Mutating a minibinder against a lysophospholipase L1-like esterase

The target, a lysophospholipase L1-like esterase from Scopulibacillus darangshiensis (possibly one domain of it): MGCMVEMKIVCFGDSVTRGISFVRGRIRILKENYPALLQKKLGSEHNVINKGVFNDNSDLLLSRLDKDVLSLKPQVVLIHIGGNDCNFHWDQVESCPEEDHAAIVPLERYINNIKKMAERIKAAGAEPVLFTLVPIDPARYYKYLMTMYKSAIAHWIGLCGGIGYWHGLYNRALNEWITSSGIRSIDIRNAFKGKADLNDLINDDGIHPSAEGYSAIADIVADQLRLLKIEPVQQ

The starting binder, 76 residues long: MTEKEKAKEIVKEGKAILKEILKEDKLNVDEVAEAANAVFEADDIIDGDADPDDIDLGYEHMTDDQLRTLIRLILA

A model of the two together, with the target as the first chain:
Amino acid sequence: MGCMVEMKIVCFGDSVTRGISFVRGRIRILKENYPALLQKKLGSEHNVINKGVFNDNSDLLLSRLDKDVLSLKPQVVLIHIGGNDCNFHWDQVESCPEEDHAAIVPLERYINNIKKMAERIKAAGAEPVLFTLVPIDPARYYKYLMTMYKSAIAHWIGLCGGIGYWHGLYNRALNEWITSSGIRSIDIRNAFKGKADLNDLINDDGIHPSAEGYSAIADIVADQLRLLKIEPVQQ
Amino acid sequence: MTEKEKAKEIVKEGKAILKEILKEDKLNVDEVAEAANAVFEADDIIDGDADPDDIDLGYEHMTDDQLRTLIRLILA
């Protein structure tokens, strides 16, 4: 059997998929993001395509699924999304701290969007593989938000139970749906927390992976794809 | 003029262009991508990275609001 691309794998998500990081308050785009590192680990017989978009949420992923992903006729679609969904319009929270605020994508809609994506990917003949959410550092993220917005947002954060709790709600709901649906999944969140020092894997903004964080994601994904038997048979 | 000094001028010019782009009612994705990438590539040079590469944040998939958010973050 000759050397050829056996699987087209699309990595679908937001800035964590694209490979965005922050260094001393500036955006950095890491060449060694998780899709690029995954490509290296899998070798030239696969084609790993990065379809991460800065600041995407599940509404936006769903809206571009056909055009940006399914049109490529992939065999596998790796999905990581939710970090922006559970966020708020912090400018609105700052301006109107006494009001109730909705998440950018409310939890029930977030889960419905995931369901719809999975169904459409399967209907197109591809295998959807859903990631649990990469962990954040709640203390660093809170500190980062305080540098961008005044203390007015602290009231709303408190009502939500804190950043860590709120992000955890989205991950728990996602994991519950994974369990009940039987969708193929990679438990990035648990495996990531099992690595050494989480402080080294998440940048100072508390939400974007460091270079070591992206390398850890790629290692986990490569290992899990082998366990899920998604890799092509070696010759 | 040193490579880093040239890069700092590119950052300054790119931010000025992005500031003007931000005034438009509807953003042109190609204009945003060109100016933002010039800044990102120049920032890599300033930080001492040897081989700045082409940068794609998924610009053609971004909404107008996402493009504006990116610009504001670069300008911050």

The site has two neighbouring parts. Strands and an adjoining loop of the target present positively charged R24, R26, R28 and K31 among hydrophobic F22, V23, I27, I29 and L30, with R18 on a nearby helix. Another target loop carries V53, F54, N55 and D56. The binder covers these with its second and third helices and the long, acidic loop between them.

All structures and binding effects here come from computation, and none is a laboratory measurement. Each mutant is made from, and compared with, the best design so far, called the working design.

1. L to K at position 70 is expected to hurt badly. On the binder's third helix, L70 rests against target F54. The mutant cannot be placed reliably on the target, but a likely problem is that lysine brings a charge into a hydrophobic contact. Leucine stays.

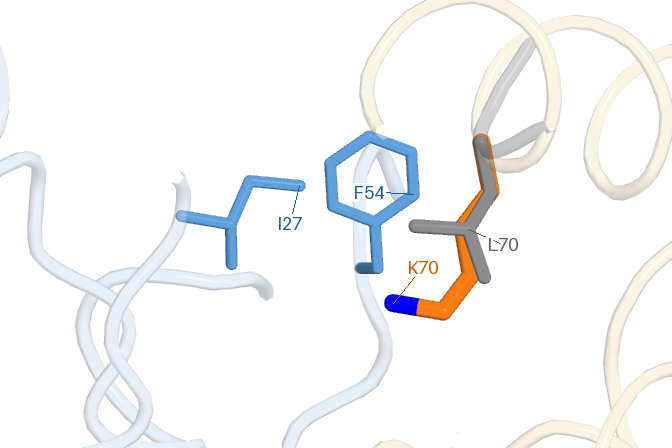
L to K at position 70 near target I27 and F54, with the old side chain gray, the new one orange and target residues blue. Dashes in these pictures mark polar contacts in a single prediction; the text follows the consensus of the predictions, so the two can differ.

2. D to S at position 49, together with L to K at position 70, is also expected to hurt badly. Binder D49, in the loop, normally forms a salt bridge with target R28, which serine cannot do. No dependable binding geometry emerges. Since the lysine is damaging enough alone, this rejected pair says little about the serine.

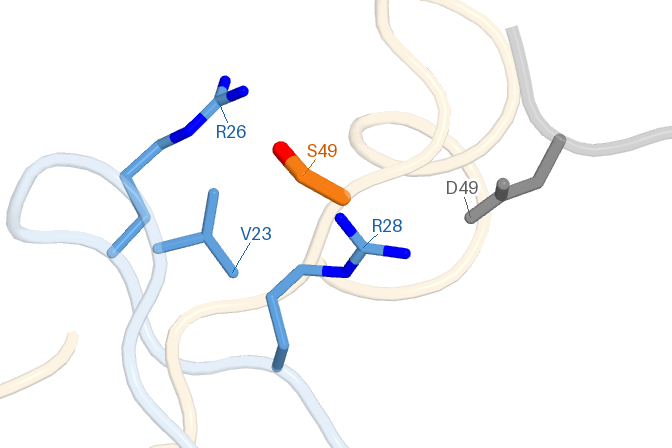
D to S at position 49, with target V23, R26 and R28.

3. D to E at position 53 is expected to make little difference. This binder loop residue still touches target K31 but loses its salt bridge to it, suggesting that this charge pair contributes little. The working design keeps D53.

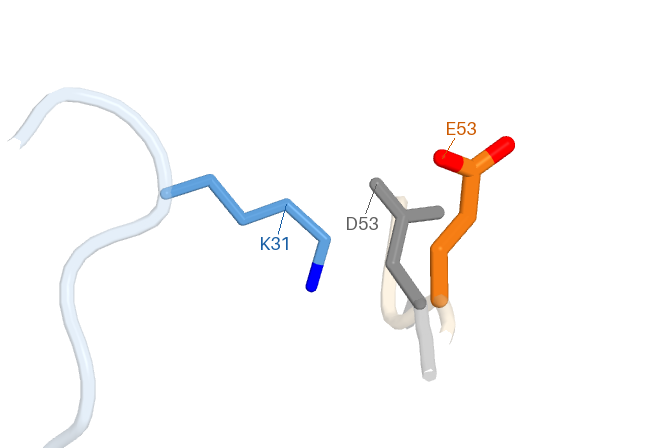
D to E at position 53 beside target K31.

4. Combining D to I at position 49 with Q to E at position 66 is expected to hurt, and neither is kept. Binder Q66, on the third helix, hydrogen bonds to target D56 and the backbone of F54 and N55. Glutamate lacks the amide's donor group and could repel target D56, while isoleucine cannot bridge to target R28. The mutant's placement is uncertain, and either mutation could be responsible.

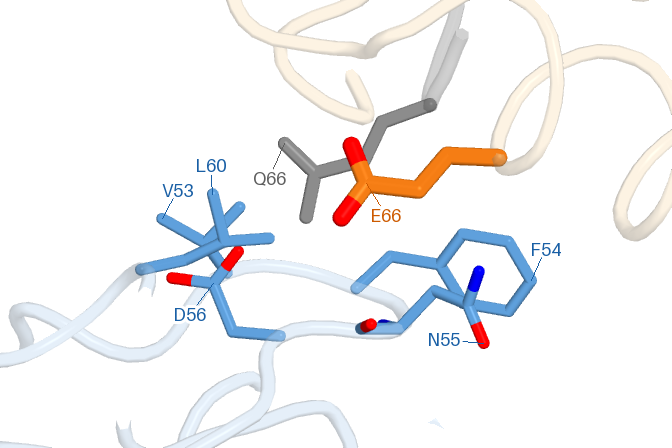
Q to E at position 66, with target V53, F54, N55, D56 and L60.

5. L to E at position 70 is expected to hurt severely. Again the leucine against target F54 is gone and no convincing complex is predicted. With both charges faring poorly, the position probably needs a nonpolar side chain, and L70 remains.

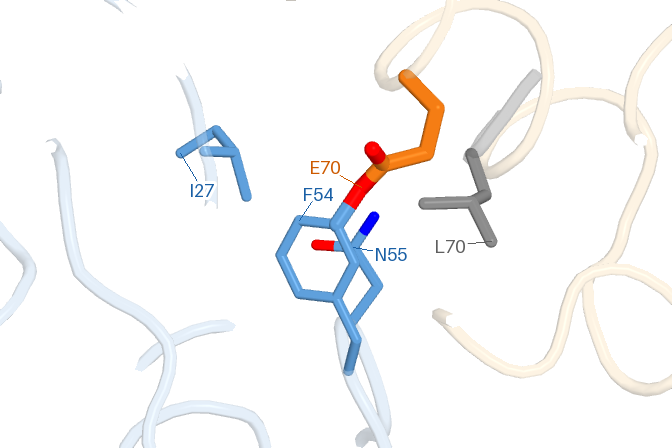
L to E at position 70 near target I27, F54 and N55.

6. L to I at position 70 is expected to hurt, though less than the charged replacements. Isoleucine still meets target F54, but binder F40 and I55 lose contact with target I29. Gains elsewhere, including a salt bridge from binder D54 to target R18, do not make up the difference. Branching close to the backbone may shift the helix's fit, so shape appears to matter too. The mutation is dropped.

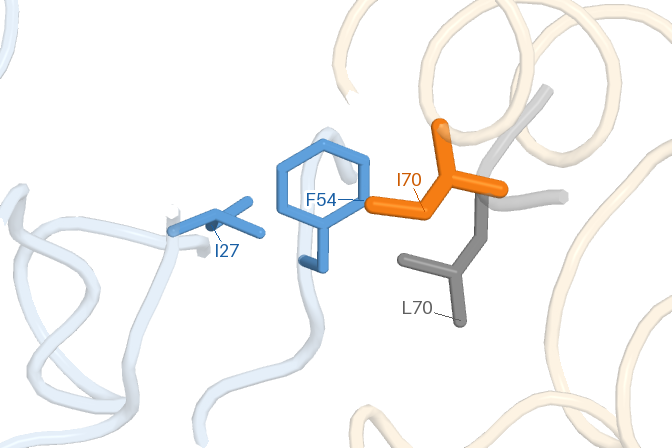
L to I at position 70, with target I27 and F54.

7. D to E at position 53 plus T to I at position 69 is expected to neither help nor hurt. Binder E53 again touches target K31 without a salt bridge. On the third helix, I69 lies against target F54 as threonine does, and binder L73 picks up target M148. The interface is much the same, and neither mutation is adopted.

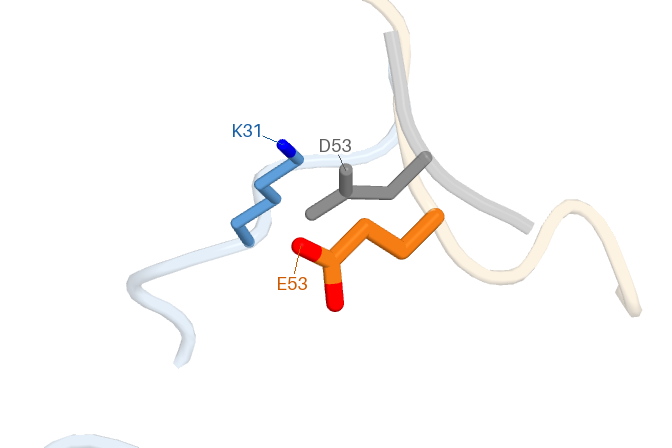
D to E at position 53, shown with target K31.

8. From D to A at position 56, no real change is expected. This binder loop residue hydrogen bonds to target R18 through its backbone, which alanine also does, plausibly explaining the tolerance. Some neighbouring contacts disappear at no evident cost, including the backbone bond between binder L57 and target F54. The working design is unchanged.

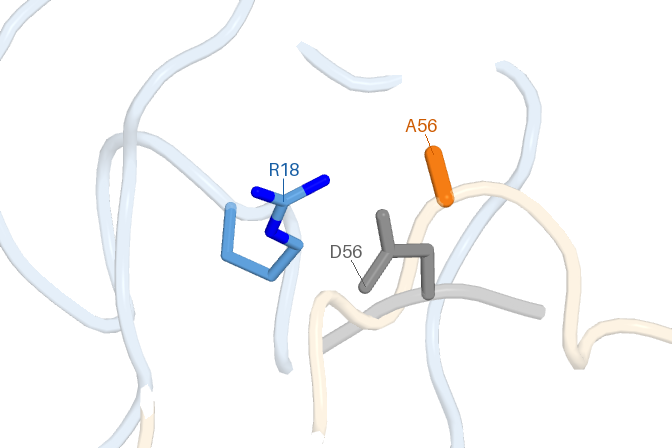
D to A at position 56 beside target R18.

9. P to Q at position 52 is expected to help. The proline, in the binder's loop, makes no consistent contact, whereas glutamine lies against target I29 and hydrogen bonds to its backbone. Binder L57 also gains contact with target F54. The benefit could come from the new amide, from releasing proline's constraint on the loop, or from both. Q52 joins the working design.

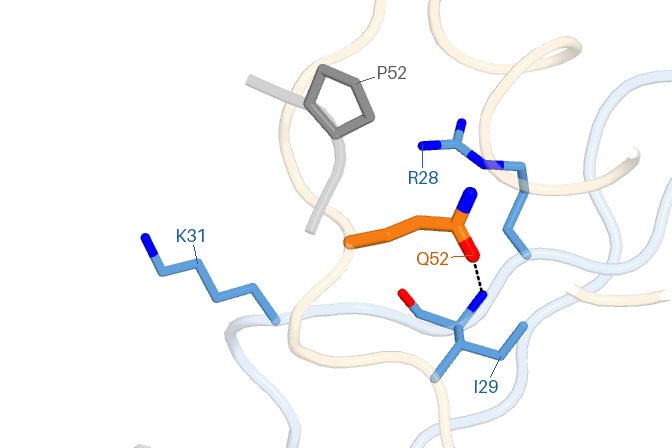
P to Q at position 52, with target R28, I29 and K31.

10. Q to D at position 52 with H to D at position 61 is expected to hurt greatly. Binder H61, in the loop, touches target V53, R64 and D68 and hydrogen bonds to D68, which aspartate might repel. At position 52, aspartate cannot donate a side-chain hydrogen bond to the backbone of target I29. The mutant has no reliable pose, the two effects cannot be separated, and both mutations are discarded.

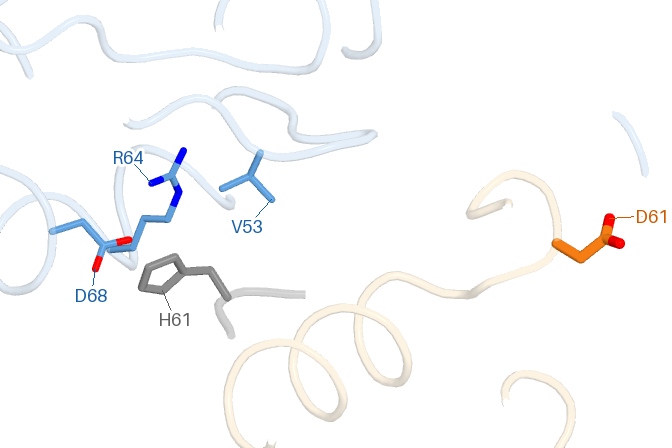
H to D at position 61 near target V53, R64 and D68.

11. Together, D to Y at position 44 and Q to L at position 66 are expected to hurt badly. Tyrosine cannot keep the salt bridge from the second helix to target R28, and leucine cannot reproduce glutamine's hydrogen bonds to target F54, N55 and D56. Either loss might explain the result, though the bound arrangement is unresolved. Neither mutation goes forward.

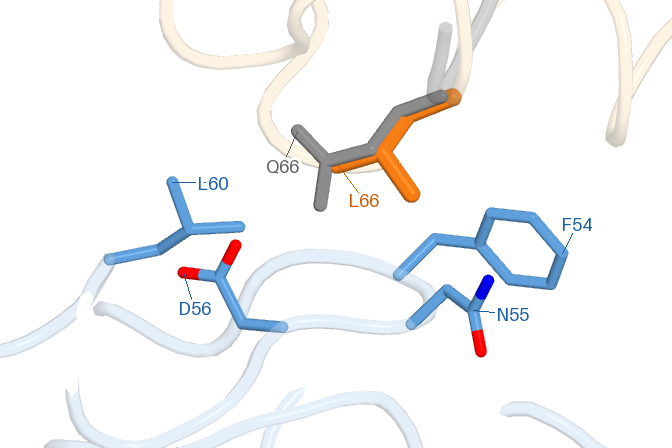
Q to L at position 66, with target F54, N55, D56 and L60.

12. D to F at position 53 and D to E at position 54 are expected to help as a pair. Where binder D53 touches only target K31, F53 settles against target V23, R28 and L30, a largely nonpolar surface that should suit its ring. Binder D54 has no lasting contact, but E54 forms a salt bridge with target R18, pairs backbones with I29 and touches I29 and K31. Binder Q52 trades its hydrogen bond to target I29 for a backbone pairing with K31, and binder D49 loses its bridge to target R28. The loop seems to reseat itself along the target strand. This mutant cannot apportion the credit, and both mutations are carried forward.

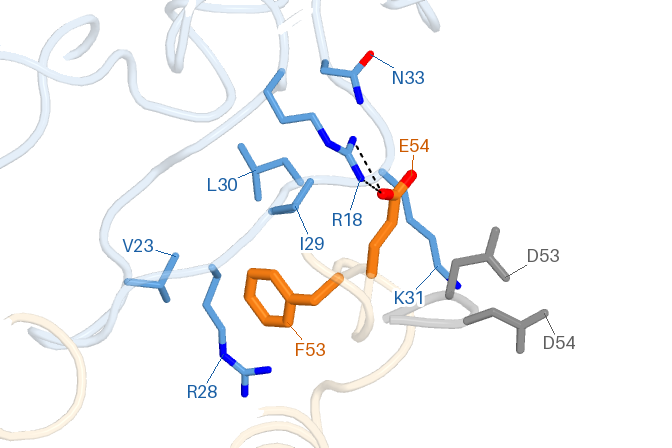
D to F at position 53 and D to E at position 54, with target R18, V23, R28, I29, L30 and K31.

13. D to N at position 44 is expected to hurt. Asparagine is about the same size but neutral, so the salt bridge to target R28 becomes a hydrogen bond. Binder D49 regains its own bridge to that arginine without rescuing the mutant, which suggests that the charge is most useful at position 44. Aspartate is retained.

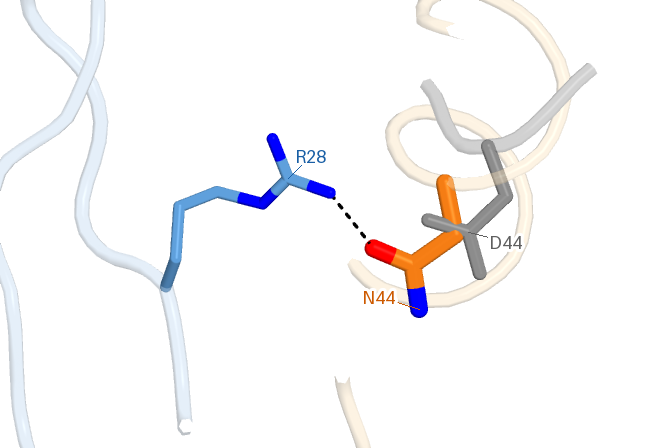
D to N at position 44 beside target R28.

14. D to W at position 43 is expected to help a great deal. On the second helix, binder D43 touches target R26 and forms a salt bridge with it. Tryptophan gives up the bridge and lies against both R26 and R28. A broad aromatic ring can cover arginine's aliphatic stem and interact with its flat, charged tip, which probably outweighs the lost charge pair. Binder F40 also moves from target I27 to R28, binder D51 bridges to target K31, and binder T63 reaches target L60. W43 enters the working design.

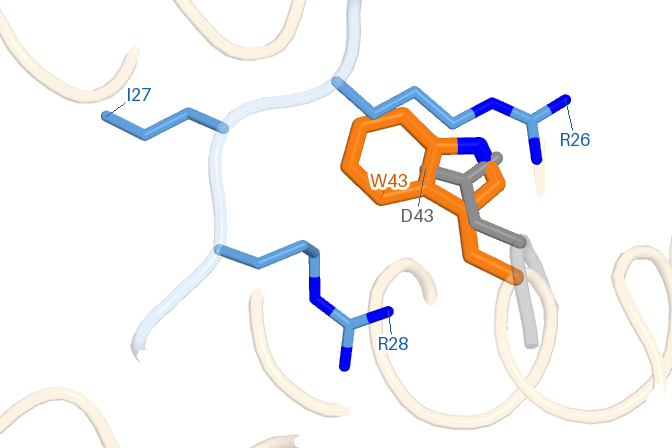
D to W at position 43, with target R26, I27 and R28.

15. With G to E at position 58 and T to V at position 69, binding is expected to stay about level. The loop glycine has no stable contact, while E58 forms a salt bridge with target R18, and V69 preserves the contact with target F54. Meanwhile binder D51 loses its bridge to target K31, and the side chain of binder F40 shifts from target R28 to I29. Gains and losses may cancel, and neither mutation is kept.

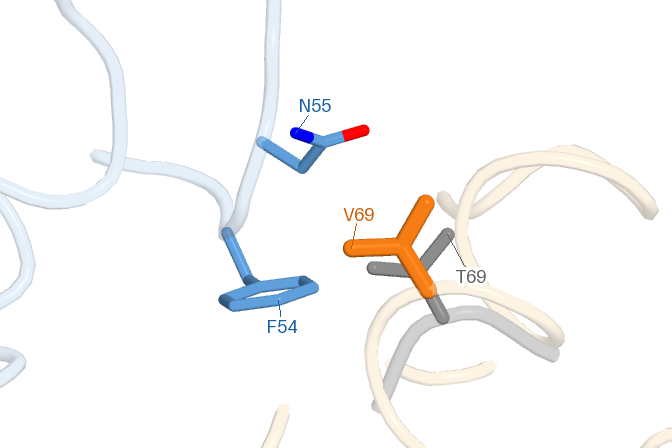
T to V at position 69 near target F54 and N55.

16. E to D at position 54 is expected to hurt. Aspartate keeps the backbone pairing with target I29 and still touches I29 and K31, but the salt bridge to target R18 disappears, presumably because the side chain is shorter. Binder F40 also loses target R28, and binder D51 its bridge to K31. This reversal isolates a benefit from glutamate when F53 and W43 are present, so E54 stays.

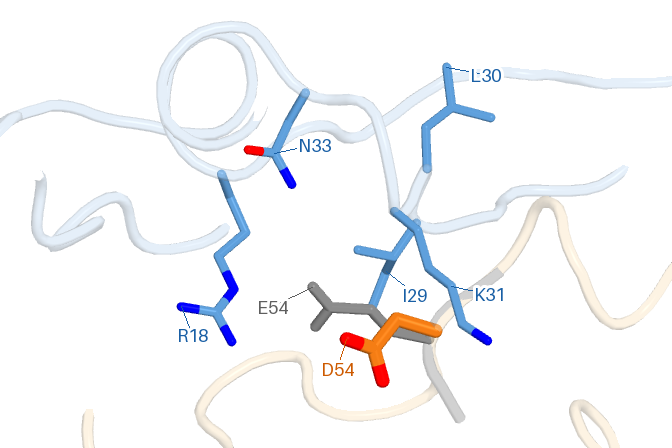
E to D at position 54, with target R18, I29, L30, K31 and N33.

The best design overall is mutant 14, which is predicted to bind far better than the start. It carries D to W at position 43, P to Q at position 52, D to F at position 53 and D to E at position 54.

Its sequence: MTEKEKAKEIVKEGKAILKEILKEDKLNVDEVAEAANAVFEAWDIIDGDADQFEIDLGYEHMTDDQLRTLIRLILA

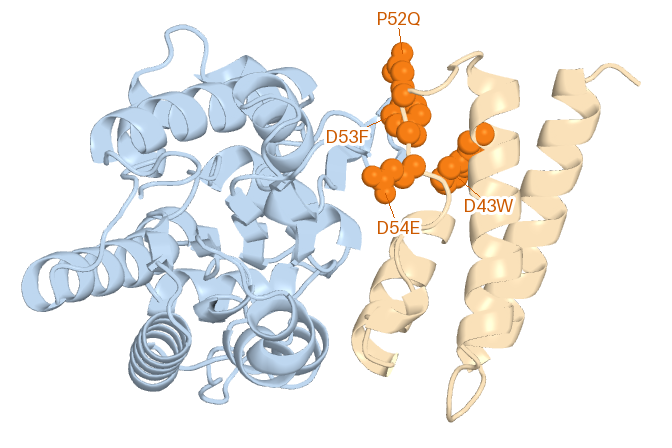
The final complex, with the target pale blue, the binder pale orange and side chains that differ from the start as orange spheres.

Against this target's basic strands, the predictions favor a mix of aromatic and acidic binder residues: tryptophan at 43 across target R26 and R28, a negative charge at 44 for R28, and glutamate at 54, long enough to reach R18. They also favor glutamine over proline at 52, in a loop that pairs with the backbone of target I29 and K31. Phenylalanine at 53 fits over target V23 and L30, though its own contribution is not isolated.

Around target F54, the predictions favor leucine at binder position 70 and disfavor either charge there, or even isoleucine. Keeping binder Q66 and H61 looks prudent, particularly over acids that would face target D56 and D68, although that evidence comes only from double mutants. Binder positions 56 and 69 tolerate the nonpolar replacements tried. Avoid assuming that every salt bridge is worth having: the predictions reward those from positions 44 and 54, but prefer an aromatic ring at 43.